Designing a nanobody against a YhbY family protein

The surface this nanobody covers is one side of a helix, together with a neighbouring strand and nearby loops. It belongs to the target, a YhbY family putative RNA-binding protein from Bacillota.

Target sequence: MLTNKQKKYLRSEAHSLNPIFQIGKDGTSTKQINSINDALKVKELIKVKLLGTCPQSINEVSIDICSKTRAEVVHIIGHTIILYKQSEKRIYKLP

Starting nanobody (VHH) sequence: DVQLQASGGGSVQAGGSLRLSCVASQNIDIHAVLGWYRQVPGSQRERVALIVEDSTVYAGSVEGRFTISRDNAKNSIYLQMNNLKPEDSAVYYCRASNNDDYWGQGTQVTVSS

The predicted pose of the binder on its target:
């Protein structure tokens, strides 16, 4: 579980990142969740954006992704979720 | 529906090199998770390399010897395999995933002592 200090660090690191996933009309499908999990293995820290066509709320999307990938939410801003999951590469050195 | 066509496998002596290619029938989303996997009969497919945008990750057994790359203009994914070992022998599959999950048909790599 991320501490507040760790979340602050990761938010700072995420500031320059662009969303690499967009959740649209089909919501968080199994295939989308699996792709997100694989991207976390490569990058550890990613942004996911909800499109206006998404039938789920941002909280529902966050819960579905985190419960199935074991990622943690760093921050939610607008329609964007910042997700973190440590990988074997240990790309980010958490304080 | 995206079709992935893998090629470039073959037989090579240990220490040799091969370059695998995987061509998509349509443009691949630049944010897609692209990868190469391999499978020996009777085993589960194992992840060899992944690429997302410019970031890469490799299985420990191939790190420093294999390089995954992409050419978006050609809708292609590559795996450069150097210093090949007999334990690298397998069927290699390319994969592209985003909202959907697409697999290539596989290409056989055989490395002899």
């Amino acid at each position: 579980m991320l501490t507040n200090k760790q979340k602050k660090y990761l938010r700072s690191e995420a500031h320059s990142l662009n969303p690499i996933f967009q959740i649209g009309k089909d919501g968080t499908s199994t295939k989308q969740i699996n792709s997100i999990n694989d991207a976390l293995k490569v990058k550890e820290l990613i942004k996911v954006k909800l499109l206006g066509t998404c039938p789920q709320s941002i909280n529902e999307v966050s819960i579905d992704i985190c419960s199935k990938t074991r990622a943690e939410v760093v921050h939610i801003i607008g329609h964007t979720i910042i997700l973190y999951k440590q990988s074997e590469k240990r790309i980010y050195k958490l304080p | 529906d995206v079709q992935l066509q893998a090629s470039g496998g073959g037989s090579v002596q240990a220490g040799g090199s091969l370059r695998l290619s995987c061509v998509a029938s349509q443009n691949i989303d630049i944010h897609a998770v692209l990868g190469w996997y391999r499978q020996v009969p009777g085993s589960q497919r194992e992840r060899v390399a992944l690429i997302v945008e410019d970031s890469t990750v490799y299985a420990g057994s191939v790190e420093g010897r294999f390089t995954i790359s992409r050419d978006n203009a050609k809708n292609s994914i590559y795996l450069q395999m150097n210093n090949l070992k007999p334990e690298d022998s397998a069927v290699y599959y390319c994969r592209a995933s985003n909202n959907d999950d697409y697999w290539g048909q596989g290409t056989q790599v055989t490395v002899s002592s």

Every structure and outcome here is computed, and nothing is measured. Numbering runs sequentially along each chain, with no antibody scheme, and CDR1 to CDR3 are the binder's recognition loops. Each trial modifies the best design so far, called the reference, and is compared with it.

Trial 1. Does T to A at position 56, in CDR2, make the nanobody bind the target better?

Prediction: Yes, modelled binding goes up. The starting design has no reliable placement on the target, whereas the variant docks with the backbone of A56 hydrogen-bonded to target K89. Threonine has the same backbone atoms, so the smaller side chain may simply let the loop settle. This variant becomes the reference.

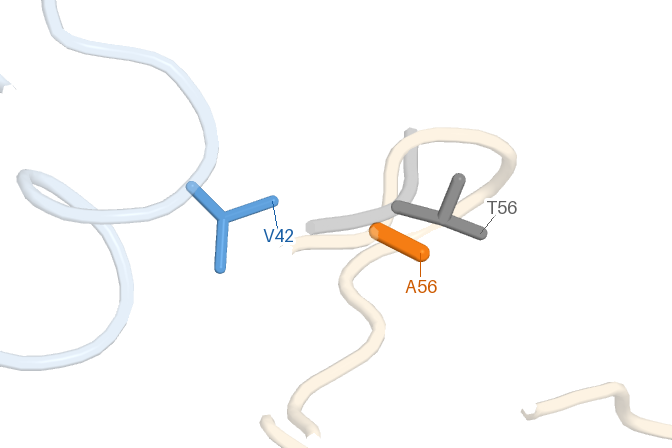
T to A at position 56 near target V42, with the old side chain gray, the new one orange and target residues blue. Here and below, any dashes link polar atoms that lie close in one sampled model; some don't hold up in repeat predictions, and the text doesn't count them.

Trial 2. What is the verdict on S to K at position 97, in CDR3?

Prediction: Unfavorable, with far weaker binding expected. Binder S97 hydrogen-bonds to S35 on the target helix, and with lysine there is no dependable docking. A long, charged side chain probably fits poorly where a short hydroxyl sits.

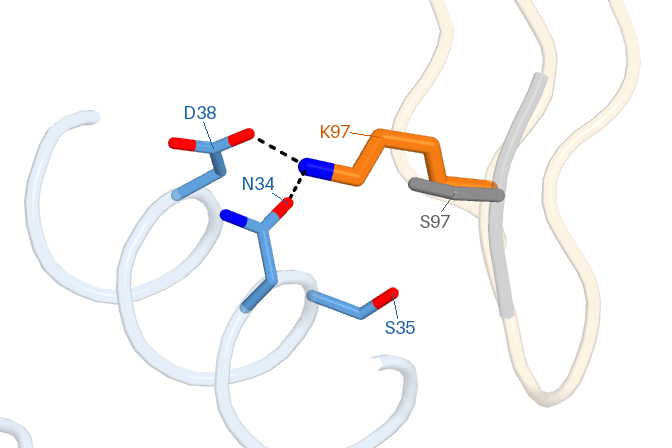
S to K at position 97, with target N34, S35 and D38.

Trial 3. Can the variant with N to L at position 98, in CDR3, out-bind the reference?

Prediction: No, its computed binding falls short. Binder N98 only grazes target F21, K31, Q32 and S35. Leucine rests against F21, and its backbone hydrogen-bonds to S35. These contacts look reasonable and do not explain the decline.

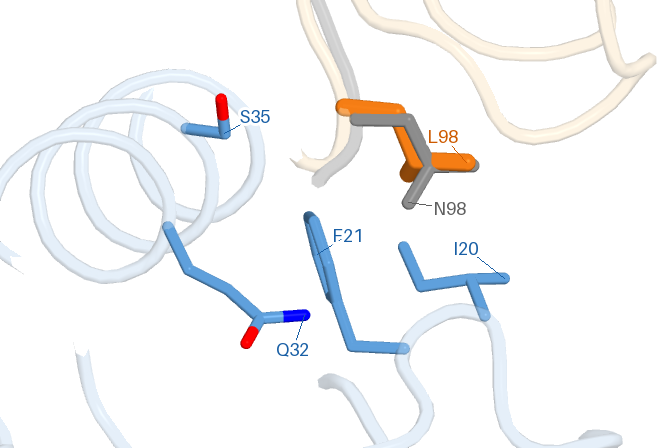
N to L at position 98, with target I20, F21, Q32 and S35.

Trial 4. What is the impact of pairing D to S at position 29, in CDR1, with S to K at position 97?

Prediction: Modelled binding strength decreases. Position 29 makes no lasting target contact in either form. Binder K97 trades serine's hydrogen bond to target S35 for one to N34, lies against both, and forms a salt bridge with target D38. Meanwhile, binder R95 loses its own bridge to D38, and binder D101 leaves target K31. Lysine seems to compete for a partner already in use.

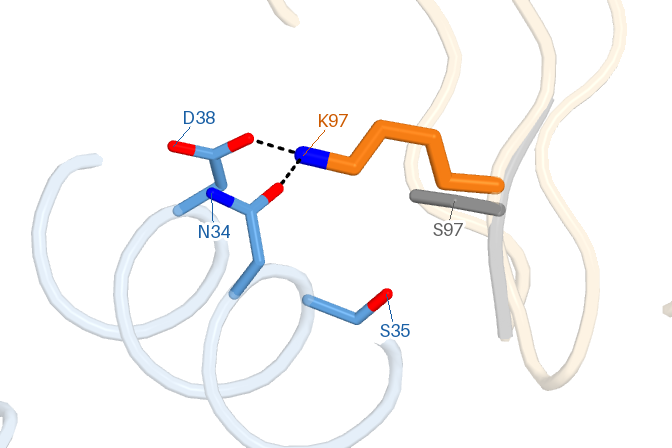
S to K at position 97, beside target N34, S35 and D38.

Trial 5. How does V to Y at position 33, in CDR1, alter recognition of the target?

Prediction: Computed recognition worsens sharply. Binder V33 sits against A39 on the target helix, while the tyrosine variant finds no convincing placement. Two small nonpolar side chains meeting closely probably leave no room for a ring.

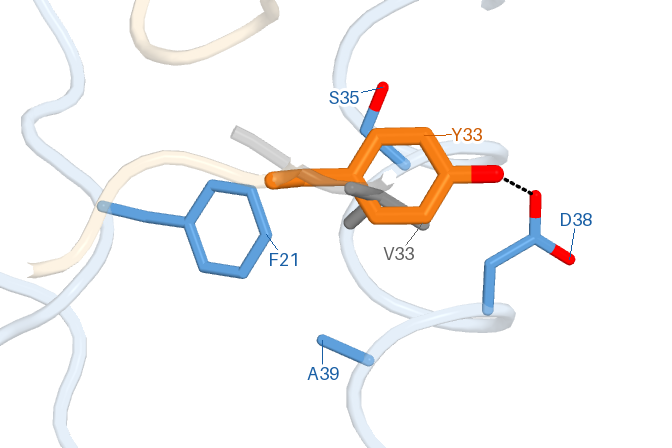
V to Y at position 33, with target F21, S35, D38 and A39.

Trial 6. Does L to Y at position 50, in CDR2, improve binding?

Prediction: No, the variant is expected to bind far worse. Binder L50 lies against target D38 and V42, and with tyrosine the docking becomes uncertain. Leucine presumably fits this face of the helix better than a larger, rigid ring.

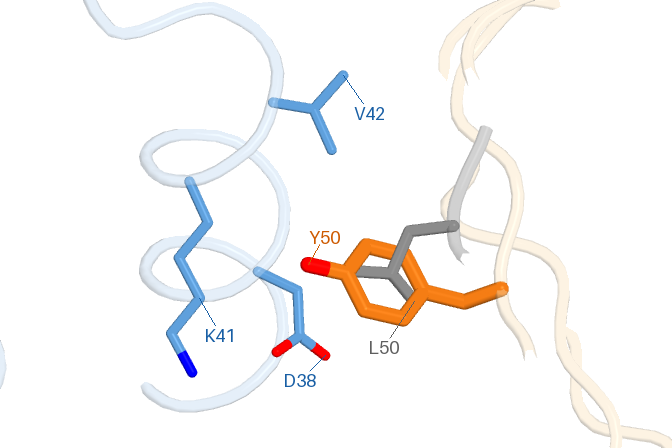
L to Y at position 50, with target D38, K41 and V42.

Trial 7. What is the verdict on R to E at position 95, in CDR3?

Prediction: Unfavorable, with much weaker modelled binding. Binder R95 forms a salt bridge with target D38, and the glutamate variant has no well-defined complex. Facing one negative charge with another likely turns attraction into repulsion.

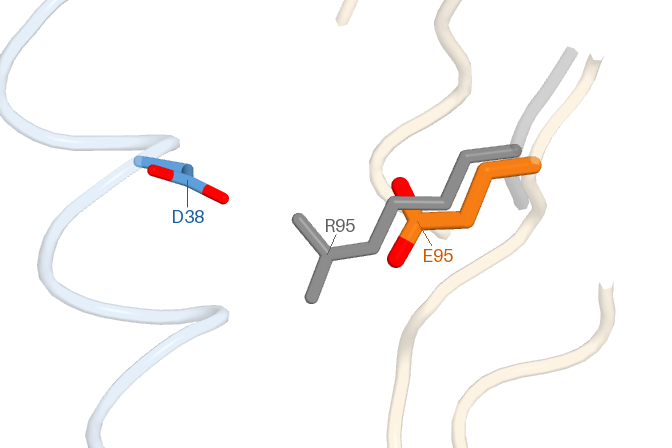
R to E at position 95, with target D38.

Trial 8. Can the variant with V to Y at position 57, in CDR2, out-bind the reference?

Prediction: No, the two roughly tie in computed binding. Binder V57 touches target V42 and K89. Tyrosine reaches target K41, V42 and E88 and hydrogen-bonds to E88, while binder Y37 gains a hydrogen bond to target D38. The new contacts bring no clear benefit, so the reference is unchanged.

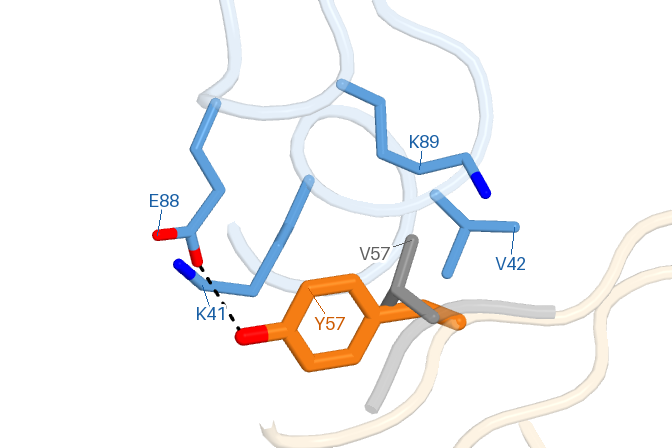
V to Y at position 57, with target K41, V42, E88 and K89.

Trial 9. What is the impact of E to R at position 53, in CDR2?

Prediction: Expected binding strength drops steeply. Binder E53 forms a salt bridge with target K43, and the arginine variant cannot be placed reliably. The reversal removes that pairing and probably sets two positive charges against each other.

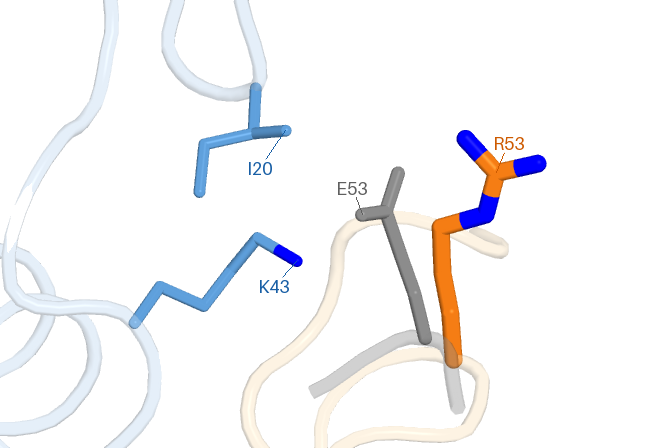
E to R at position 53, with the variant laid onto the reference's pose beside target I20 and K43.

Trial 10. How does D to S at position 29, on its own, alter recognition?

Prediction: Modelled recognition improves. Neither residue keeps a steady hold on the target, so direct contacts do not explain the gain. An effect on the shape of CDR1 or on overall charge is possible. This variant becomes the reference, carrying S29 and A56.

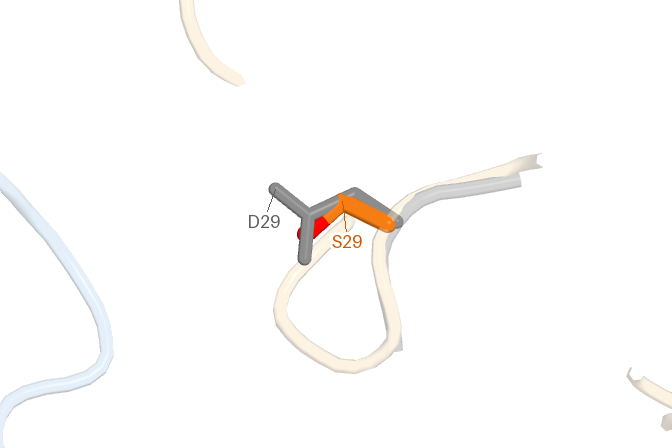
D to S at position 29, with no target residue close enough to draw.

Trial 11. Does E to L at position 53 make the nanobody bind better?

Prediction: No, computed binding is far worse. Leucine cannot replace the salt bridge to target K43, and no trustworthy docking emerges. Since both a neutral and a positive replacement fare badly, the negative charge itself appears to matter.

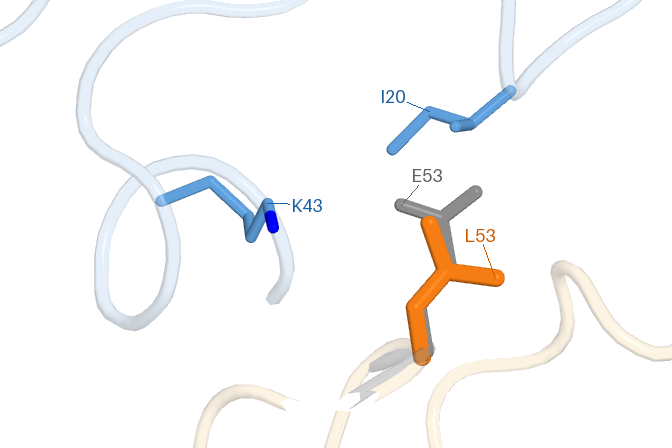
E to L at position 53, with target I20 and K43.

Trial 12. What is the verdict on S to R at position 55, in CDR2?

Prediction: Unfavorable, with weaker binding expected. Binder S55 just brushes target V42 and K43. Arginine presses against K43, bringing like charges together, and binder V57 loses contact with target K89. Repulsion plausibly outweighs the added packing.

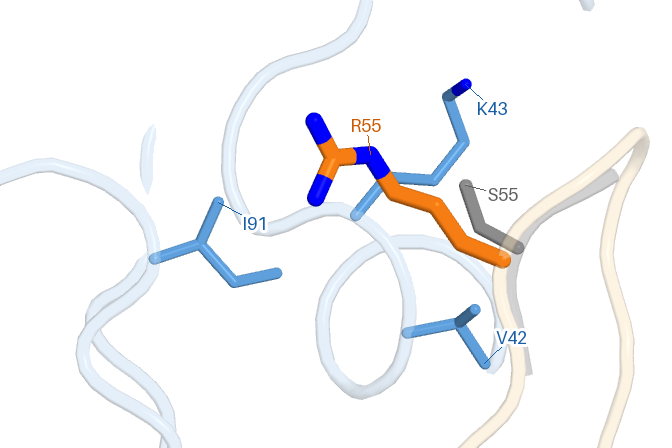
S to R at position 55, with target V42, K43 and I91.

Trial 13. Can the variant with V to A at position 57 out-bind the reference?

Prediction: No, modelled binding is about level. Alanine keeps valine's contact with target V42 and gives up the one with K89. Together with the tyrosine result, this suggests that size matters little here. The substitution is not adopted from this trial.

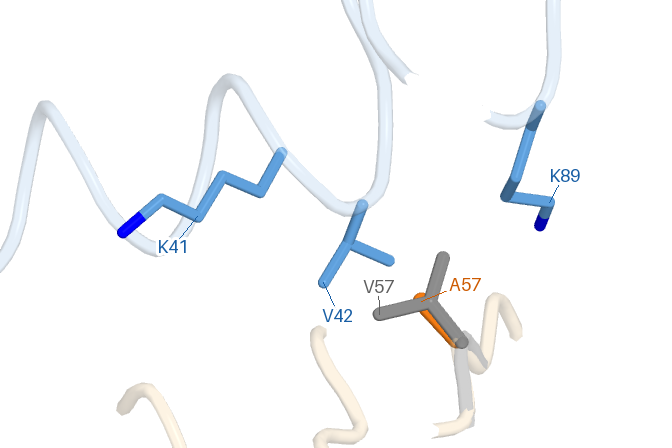
V to A at position 57, with target K41, V42 and K89.

Trial 14. What is the impact of S to G at position 55?

Prediction: Computed binding strength is essentially unaffected. Serine lightly touches target V42 and K43, while glycine skims only V42. Neighbouring binder D54 gains a salt bridge with K43, without a clear net advantage. Either small residue seems acceptable, and the reference keeps serine.

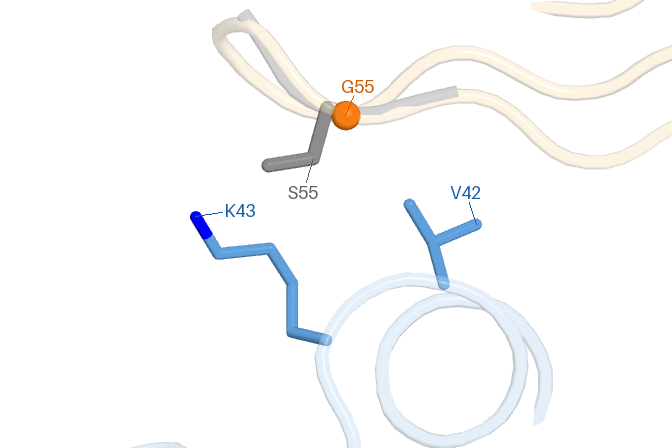
S to G at position 55, with target V42 and K43.

Trial 15. How does N to G at position 99, in CDR3, alter recognition?

Prediction: Modelled recognition worsens greatly. Binder N99 hydrogen-bonds to target Q32, whereas glycine makes only glancing contact with K31, Q32 and S35. Binder N98 loses its backbone hydrogen bond to target S35, and binder V33 exchanges contact with S35 for D38. The missing amide and glycine's flexibility may together loosen the loop.

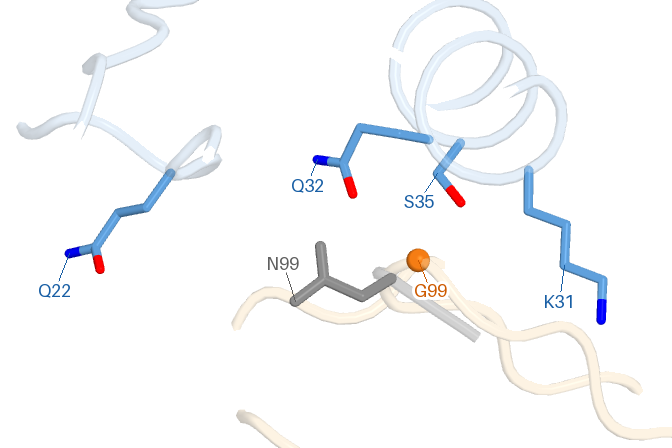
N to G at position 99, with target Q22, K31, Q32 and S35.

Trial 16. Does S to W at position 97 improve binding?

Prediction: No, far poorer binding is expected. Tryptophan removes the hydroxyl that bonds to target S35, and the variant has no settled placement. As with lysine, the likely problem is too much bulk close to the helix.

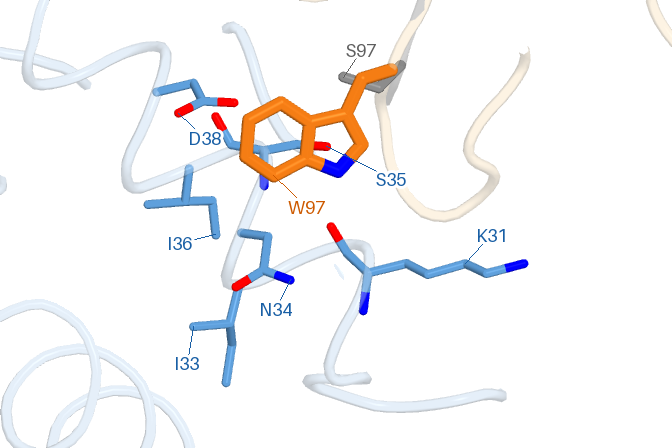
S to W at position 97, with the variant laid onto the reference's pose near target residues including N34, S35 and D38.

Trial 17. What is the verdict on combining H to F at position 31, in CDR1, with V to A at position 57?

Prediction: Favorable, with far stronger computed binding. Binder H31 leans on target I20, yet F31 has no persistent target contact. Binder A57 again keeps target V42 and lets go of K89. Elsewhere, binder A32 gains packing against target F21, and binder V33 against target D38. Binder D100 forms a salt bridge with target K31 as binder D101 loses its contact there.

Alanine at 57 alone ties with this same reference, which points to phenylalanine, by itself or in concert with alanine. It may act indirectly, by changing how the loops sit. Both substitutions enter the reference.

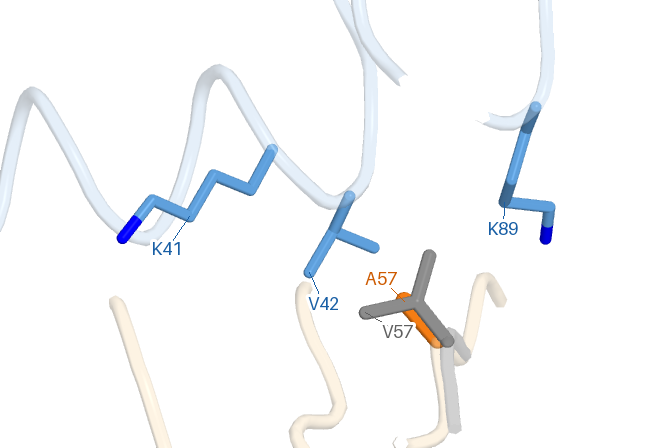
V to A at position 57, beside target K41, V42 and K89.

Trial 18. Can the variant with L to V at position 50 and N to D at position 99 out-bind the reference?

Prediction: No, its modelled binding falls far short. The shorter V50 retains target V42 but no longer reaches D38. Binder D99 lacks asparagine's hydrogen bond to target Q32 and sits near the like charge of target D26. Binder V33 also loses target A39, and binder R47 its packing against target K41. Either substitution could be harmful, and this trial cannot separate them.

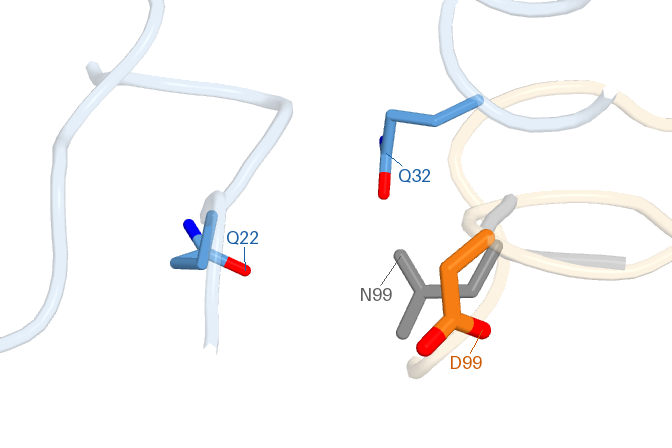
N to D at position 99, with target Q22 and Q32.

Trial 19. What is the impact of V to D at position 33?

Prediction: Expected binding strength falls drastically. Binder V33 nestles against target S35, D38 and A39, and the aspartate variant has no credible docking. Burying a negative charge beside D38 is probably costly. Taken with the tyrosine result, this suggests a site for a compact, nonpolar residue.

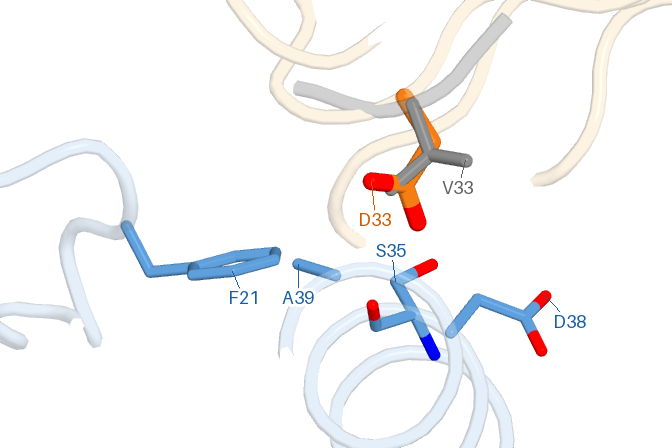
V to D at position 33, with target F21, S35, D38 and A39.

The best design overall comes from trial 17. It carries D to S at position 29, H to F at position 31, T to A at position 56 and V to A at position 57. Its interface is modelled with confidence, and its predicted binding is far better than that of the start.

Final sequence: DVQLQASGGGSVQAGGSLRLSCVASQNISIFAVLGWYRQVPGSQRERVALIVEDSAAYAGSVEGRFTISRDNAKNSIYLQMNNLKPEDSAVYYCRASNNDDYWGQGTQVTVSS

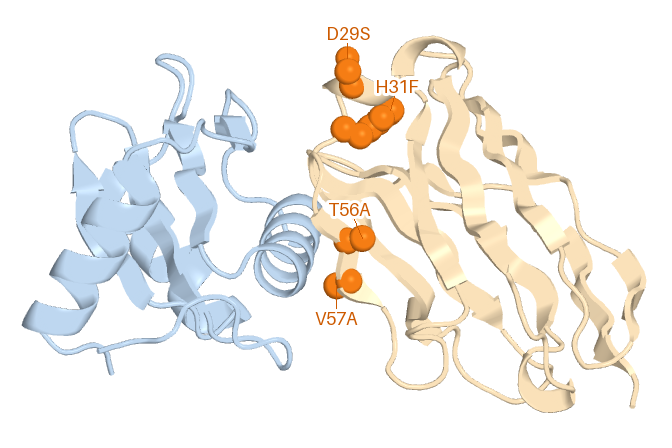
The whole final complex, with the target pale blue, the binder pale orange and the side chains that differ from the start as orange spheres.

What does this target want from a binder? The predictions favor modestly sized nonpolar side chains along its helix. Binder V33, L50 and V52 together cover target S35, D38, A39, V42 and K43, while binder A32 meets target F21 on the strand.

Around that patch they favor complementary charges. Binder R95 and framework R47 pair with target D38, although R47 also lies near the like charge of target K41. Binder E53 pairs with target K43, and binder D100 with target K31. In CDR3, short, neutral polar residues are preferred, with S97 and the backbone of N98 hydrogen-bonding to target S35, and N99 to target Q32.

The predictions disfavor bulk at binder positions 33, 50 and 97, an acid at 33 or 95, loss of the acid at 53, arginine at 55, leucine at 98 and glycine at 99. Position 57 tolerates a range of sizes, and 55 accepts serine or glycine. The favored design keeps the central contacts intact and adjusts the loops around them, with S29, F31 and A56 apparently helping without any grip from their own side chains.